Biochemist: The target is a LexA family protein from Eubacteriales: MFNENIEEYVSLPTAIFGKGDFFILRASGQSMIEAGIDDGDLVVVKKQVEANEGDIVVALVDNQNTLKRYFRDDENKKIILHPENKKMKDIIVDECCIQGVACHIIKEL

The starting nanobody, numbered sequentially, is: QVQLQESGGGLVQAGGSLRLSCAASGSVSSGAVWTWYRQAPGKQREWVATMLSPDEIFYASSVEGRFTLSRDNAKNTVYLQMNSLKPEDTAVYYCNLLTRRGDYWGQGTQVTVSS

In silico complex, binder last:
Amino acid sequence: MFNENIEEYVSLPTAIFGKGDFFILRASGQSMIEAGIDDGDLVVVKKQVEANEGDIVVALVDNQNTLKRYFRDDENKKIILHPENKKMKDIIVDECCIQGVACHIIKEL
Amino acid sequence: QVQLQESGGGLVQAGGSLRLSCAASGSVSSGAVWTWYRQAPGKQREWVATMLSPDEIFYASSVEGRFTLSRDNAKNTVYLQMNSLKPEDTAVYYCNLLTRRGDYWGQGTQVTVSS
């Protein structure tokens, strides 16, 4: 059961990159501020189902998408979704559906 | 408000080269995404190339190896160098700039490649 502040994002219309290998979301909330992703920034996400340690991922957890840093705890067979905000706690799950890896941030300035 | 102006189109023989430019007026945010599209008469708009960053540029398979996208940040301008042009490259080429506030389109520049 997740009892932490989960960043909610608002999907924008699909970005026109041609092939559909990417999608764009708007970051919502404060969970990734220490990674330089502010509320309202657009995040370009490369579609993929696997992630490496330390990737910033879009993960589907409890039917909600969240933007977090991805880590594995192989000894305990857990996945750690780490917010980049000291005031927030990790989300620890047995599994999650990775929708993609963030690769580019479009900021206000 | 951002306005885009494409230039550099024209008539060229097959095998030739052209360099398109897309210049943005106004402020362009860090990380804005530049894309070229093209549209031949009676066809749907086709994606050509996208620059996410100077180190992350993607091309449609039909142009990869022949077209090169580059940017001059001081001039808020991107360039599409088109080499080894084919009649199939004939189209109006459009520049798109995606910012946090939305996307912007130029009016297009015609490229005609004769056989």

Structural biologist: All structures and binding effects here are model predictions, so experiments might show otherwise.

Biochemist: Could R100→M in the nanobody weaken the interaction?

Structural biologist: Yes, the prediction is much weaker binding. In the parent, our best design so far, this CDR3 arginine forms salt bridges with target D41 and E108 and hydrogen-bonds to the G40 backbone. Methionine is long but uncharged, and yields no reliable pose.

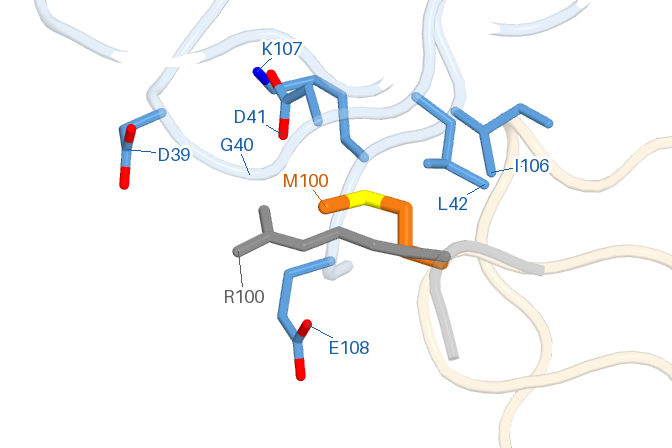
R100→M overlaid on the parent's pose near target D41 and E108, with the old side chain gray, the new orange and target residues blue. Here and below, any dashes link polar atoms that lie close in one sampled model; the text counts only contacts that most of the models share.

Biochemist: Is R100→T a tighter or looser binder than the parent?

Structural biologist: Looser, as modelled. Its placement is uncertain, but a short, neutral threonine presumably cannot span the target's two acidic side chains.

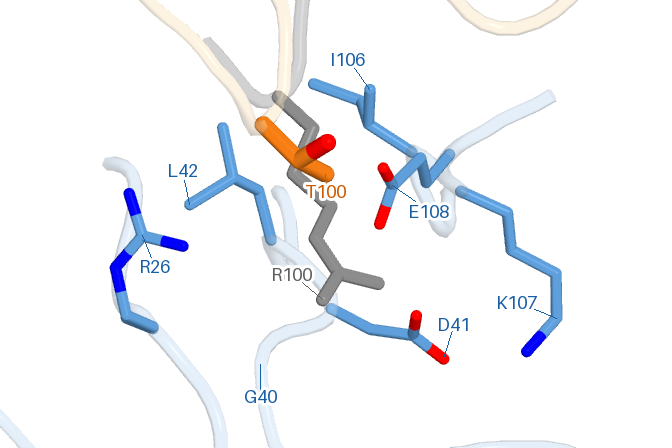
R100→T with target G40, D41 and E108.

Biochemist: How would binding shift with S29→Q?

Structural biologist: It would likely weaken. This CDR1 serine hydrogen-bonds to the backbone of target K107 and rests against L109. Glutamine may be too long for that close approach, though the model cannot place this design confidently.

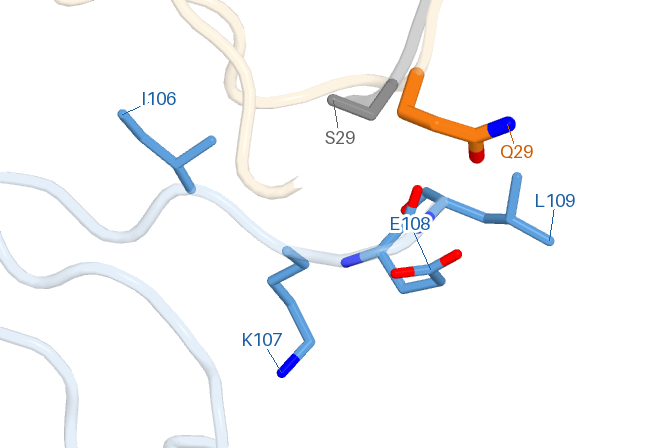
S29→Q superposed on the parent's pose beside target K107 and L109.

Biochemist: Could S29→D weaken binding?

Structural biologist: Yes, the expected loss is large, with no dependable pose. Aspartate normally cannot donate a hydrogen bond as serine does, and its charge may sit badly near target E108 and L109.

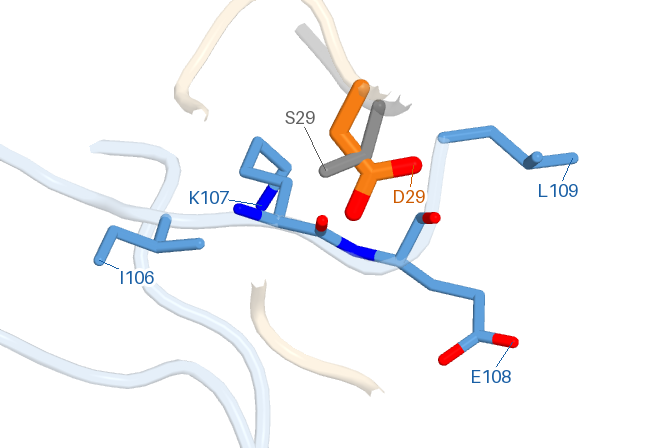
S29→D overlaid on the parent's pose near target K107, E108 and L109.

Biochemist: Does L52→Y bind more tightly or more loosely?

Structural biologist: More loosely, the model suggests. This CDR2 leucine nestles against target F17, V44 and H104, while its backbone hydrogen-bonds to H104. A rigid ring may fit that niche poorly, although the variant's arrangement is unresolved.

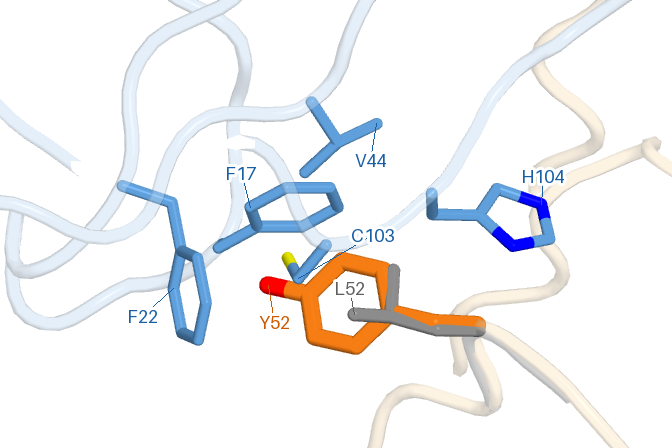
L52→Y superposed on the parent's pose among target F17, V44 and H104.

Biochemist: What would T50→L do to binding?

Structural biologist: Probably weaken it. The CDR2 threonine lies against target F17. Leucine might seem a natural partner for that ring, but no convincing pose emerges, perhaps because there is little spare room.

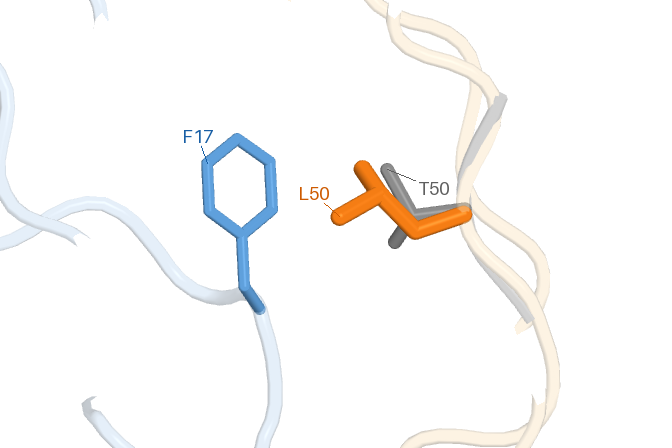
T50→L overlaid on the parent's pose beside target F17.

Biochemist: Might R100→Y weaken the interaction?

Structural biologist: Yes, sharply, by prediction. The binding geometry becomes uncertain. Tyrosine offers bulk and a hydrogen-bond donor, but no charge to pair with target D41 and E108.

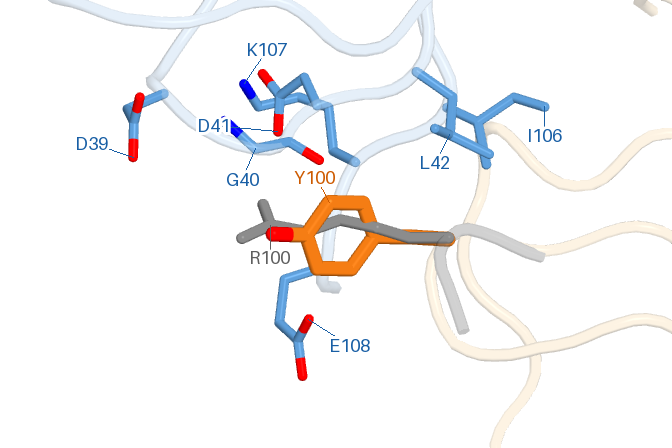
R100→Y superposed on the parent's pose near target G40, D41 and E108.

Biochemist: Is T50→I tighter or looser?

Structural biologist: Predicted to be looser, without a trustworthy pose. Isoleucine keeps threonine's branching beside target F17, so the extra size or the missing hydroxyl may be responsible.

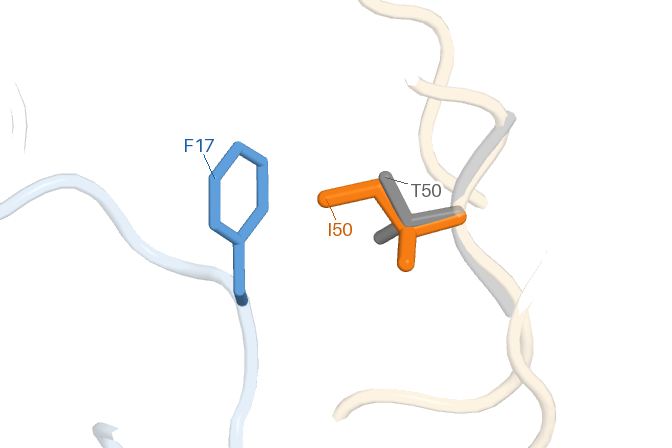
T50→I overlaid on the parent's pose next to target F17.

Biochemist: How would binding respond to R100→N?

Structural biologist: It would likely weaken greatly, and the placement is unreliable. Polarity alone seems insufficient at target D41 and E108. All four replacements remove the positive charge, though that doesn't explain why threonine costs less.

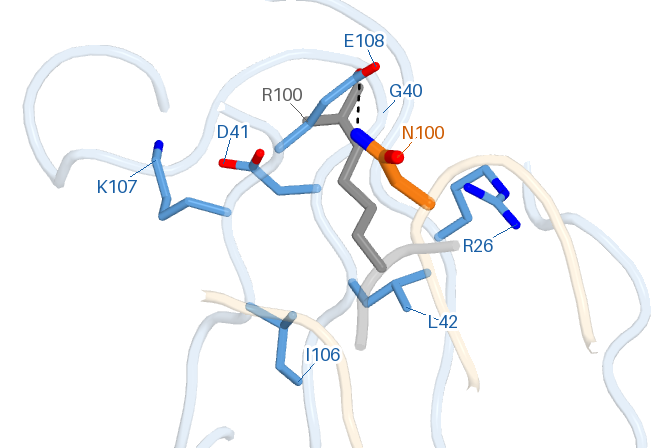
R100→N with target G40, D41 and E108.

Biochemist: Could L52→W weaken binding?

Structural biologist: Yes, it likely weakens it severely. The model finds no settled pose, but tryptophan faring worse than tyrosine suggests limited space among target F17, V44 and H104.

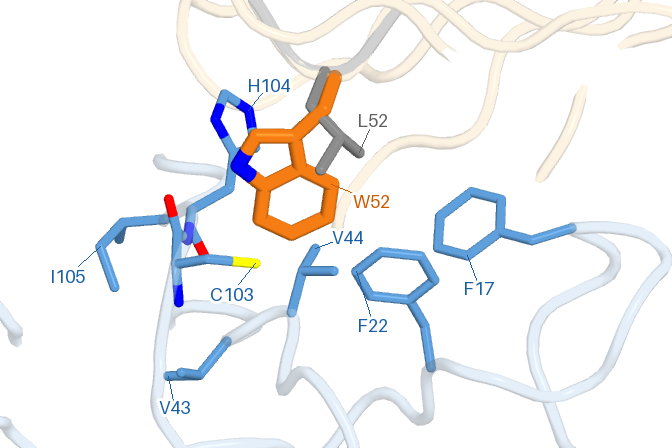
L52→W superposed on the parent's pose among target F17, V44 and H104.

Biochemist: Does V33→D make a tighter or looser binder?

Structural biologist: Far looser, as computed. This CDR1 valine touches target I106. Burying a charge against that hydrophobic side chain would probably be costly, though the variant gives no clear pose to inspect.

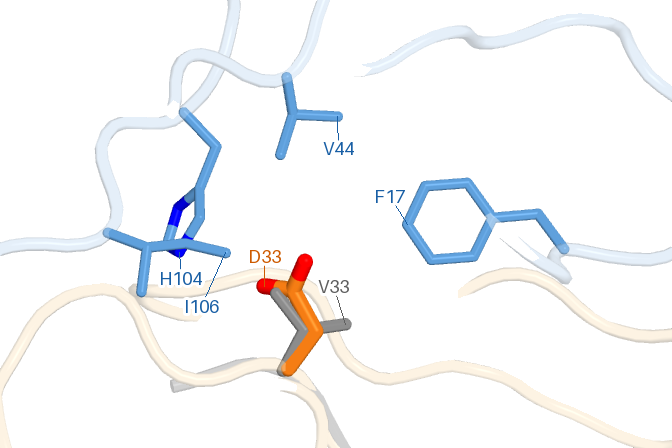
V33→D overlaid on the parent's pose near target F17 and I106.

Biochemist: How would V33→L shift binding?

Structural biologist: Probably very little. Leucine keeps the hydrophobic contact with target I106, while the nanobody's framework W47 loses touch with target K19. The extra carbon brings no apparent benefit.

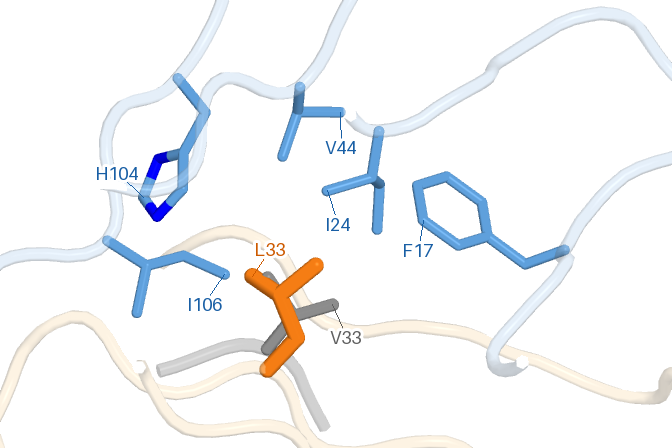
V33→L with target F17, V44 and I106.

Biochemist: Could T50→F weaken the interaction?

Structural biologist: Yes, a large drop is predicted. Rather than a ring pairing with target F17, we get an uncertain complex. All three replacements are larger and less polar than threonine, and the largest fares worst, which suggests crowding.

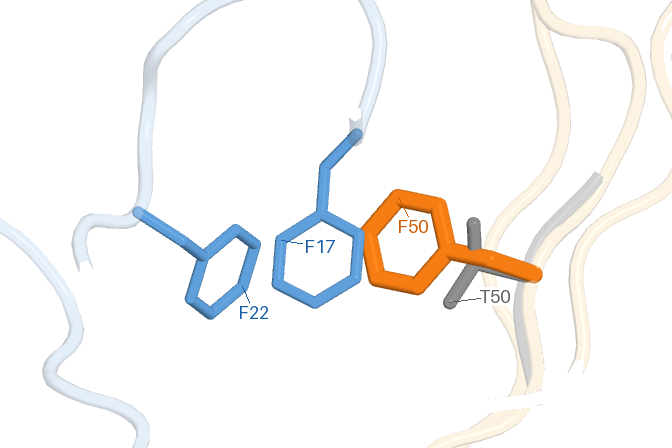
T50→F superposed on the parent's pose near target F17 and F22.

Biochemist: Is E56→Q tighter or looser than the parent?

Structural biologist: Tighter, by prediction. The CDR2 glutamate only grazes target C103, whereas glutamine hydrogen-bonds to its backbone. An amide of nearly the same shape can donate a hydrogen bond and is easier to bury, which plausibly explains the gain. This design becomes the parent.

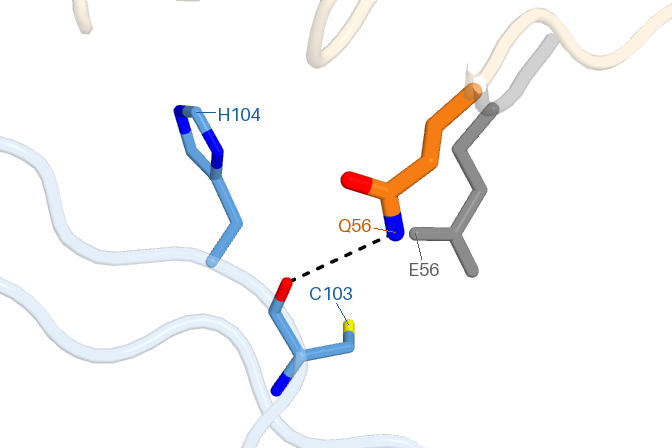
E56→Q beside target C103 and H104.

Biochemist: How would binding change with Q56→G?

Structural biologist: It would likely weaken greatly, leaving the pose in doubt. Glycine has no side chain to reach the target's C103 backbone and may loosen the loop. Merely being uncharged here seems insufficient, so glutamine stays.

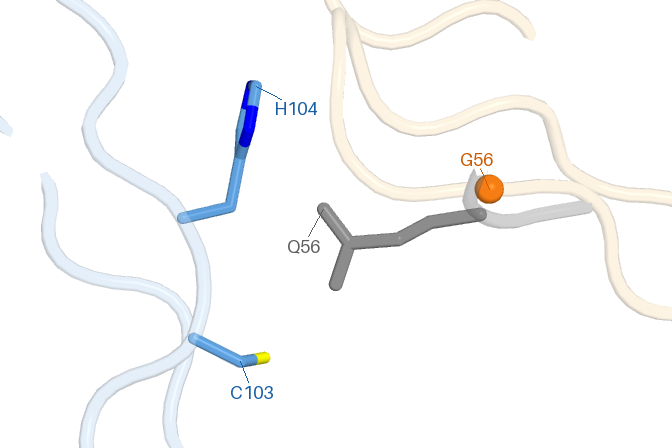
Q56→G overlaid on the parent's pose near target C103 and H104.

Biochemist: Might T35→V weaken binding?

Structural biologist: Yes, it likely does. Threonine has no consistent target contact, while valine meets target I16, and nanobody Y37 gains contact with target A15. However, nanobody R100 loses its backbone hydrogen bond to target R26 and its packing against D41. Those losses may outweigh the gains.

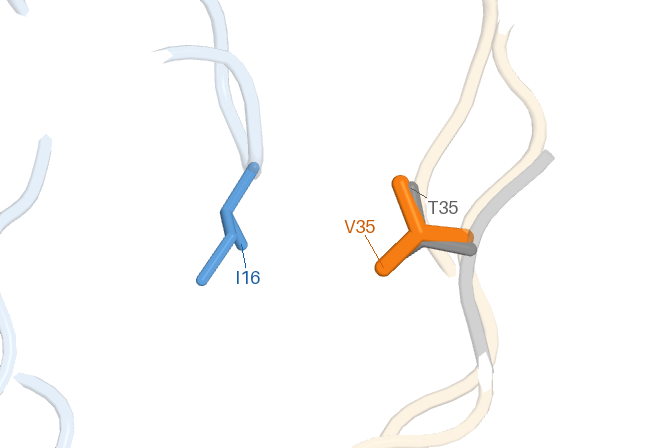
T35→V beside target I16.

Biochemist: Is L98→Y a tighter or looser binder?

Structural biologist: Much looser, the model says. This CDR3 leucine touches target L42 and I106; tyrosine keeps I106 but trades L42 for I24. Nanobody S30 gains a backbone-to-backbone hydrogen bond with target K107, and nanobody R100 picks up target L42 but loses its hydrogen bond to R26. These exchanges don't readily explain so large a drop.

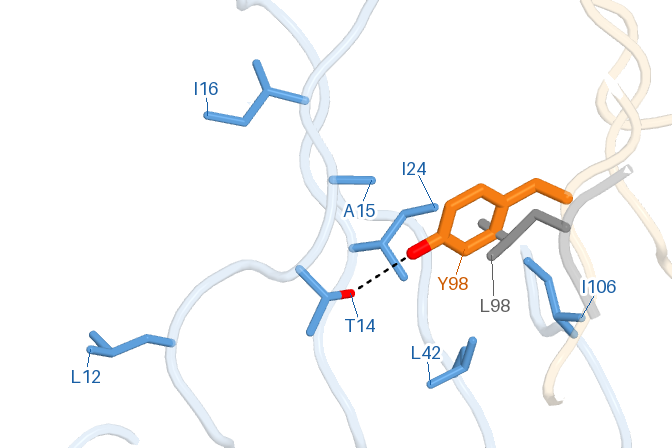
L98→Y with target I24, L42 and I106.

Biochemist: What would G31→S do to binding?

Structural biologist: It would probably strengthen it. The CDR1 glycine hydrogen-bonds to target H104 through its backbone. Serine keeps that bond, leans on target I106 and adds a hydrogen bond to the K107 backbone. A small hydroxyl side chain seems to fill unused space, and this design becomes the parent.

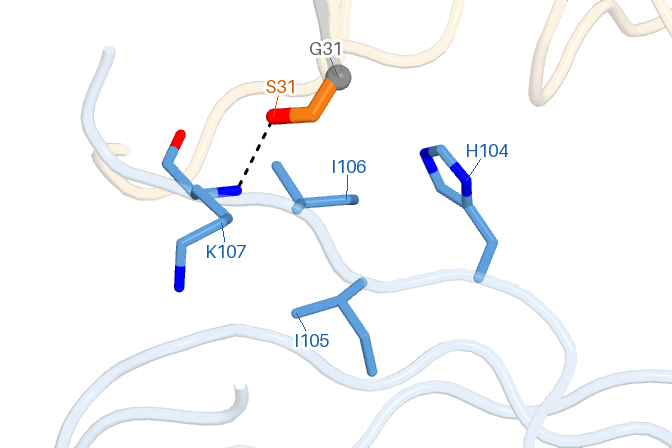
G31→S with target H104, I106 and K107.

Biochemist: Could V33→L weaken binding in this parent?

Structural biologist: Yes, a steep loss is predicted, although the same substitution was neutral earlier. Valine now touches target F17 as well as I106, and the leucine design has no credible pose. The fit may have become snugger, but we cannot say whether nanobody S31, Q56 or both account for the difference.

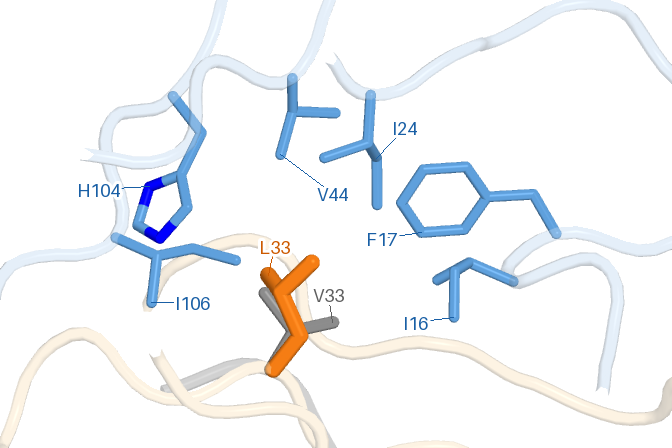
V33→L superposed on the parent's pose near target F17 and I106.

Biochemist: Which design comes out best overall?

Structural biologist: E56→Q/G31→S, predicted to bind far better than the start, with moderate confidence in its interface. Its sequence is: QVQLQESGGGLVQAGGSLRLSCAASGSVSSSAVWTWYRQAPGKQREWVATMLSPDQIFYASSVEGRFTLSRDNAKNTVYLQMNSLKPEDTAVYYCNLLTRRGDYWGQGTQVTVSS

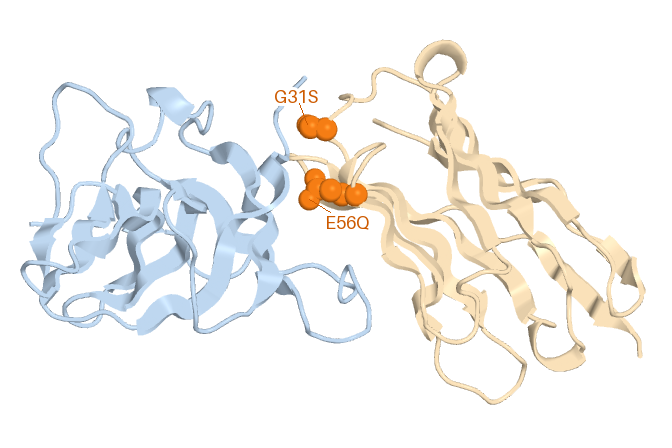
The final complex, with the target pale blue, the nanobody pale orange and side chains differing from the start as orange spheres.

Biochemist: What does this target want from a binder?

Structural biologist: The predictions favor a long, positive side chain at nanobody position 100, where arginine bridges target D41 and E108. Its neighbor R101 also pairs with E108.

They favor modestly sized side chains against the target's hydrophobic surface: nanobody V33 on F17 and I106, T50 on F17, L52 on F17, V44 and H104, and L98 on L12 and I106. Nanobody W47 and F58 add aromatic contacts with target F17 and F22, respectively, though neither is varied here.

Both predicted gains come from neutral polar groups reaching the target's backbone: nanobody Q56 to C103 and S31 to K107. Serine is also preferred at nanobody position 29, beside target L109.

In the nanobody, they argue against neutral residues at 100, aspartate at 29 or 33, glutamine at 29, glycine at 56, valine at 35, and extra bulk at 50, 52 or 98. Leucine at 33 shows that a substitution tolerated in one parent needs rechecking in the next.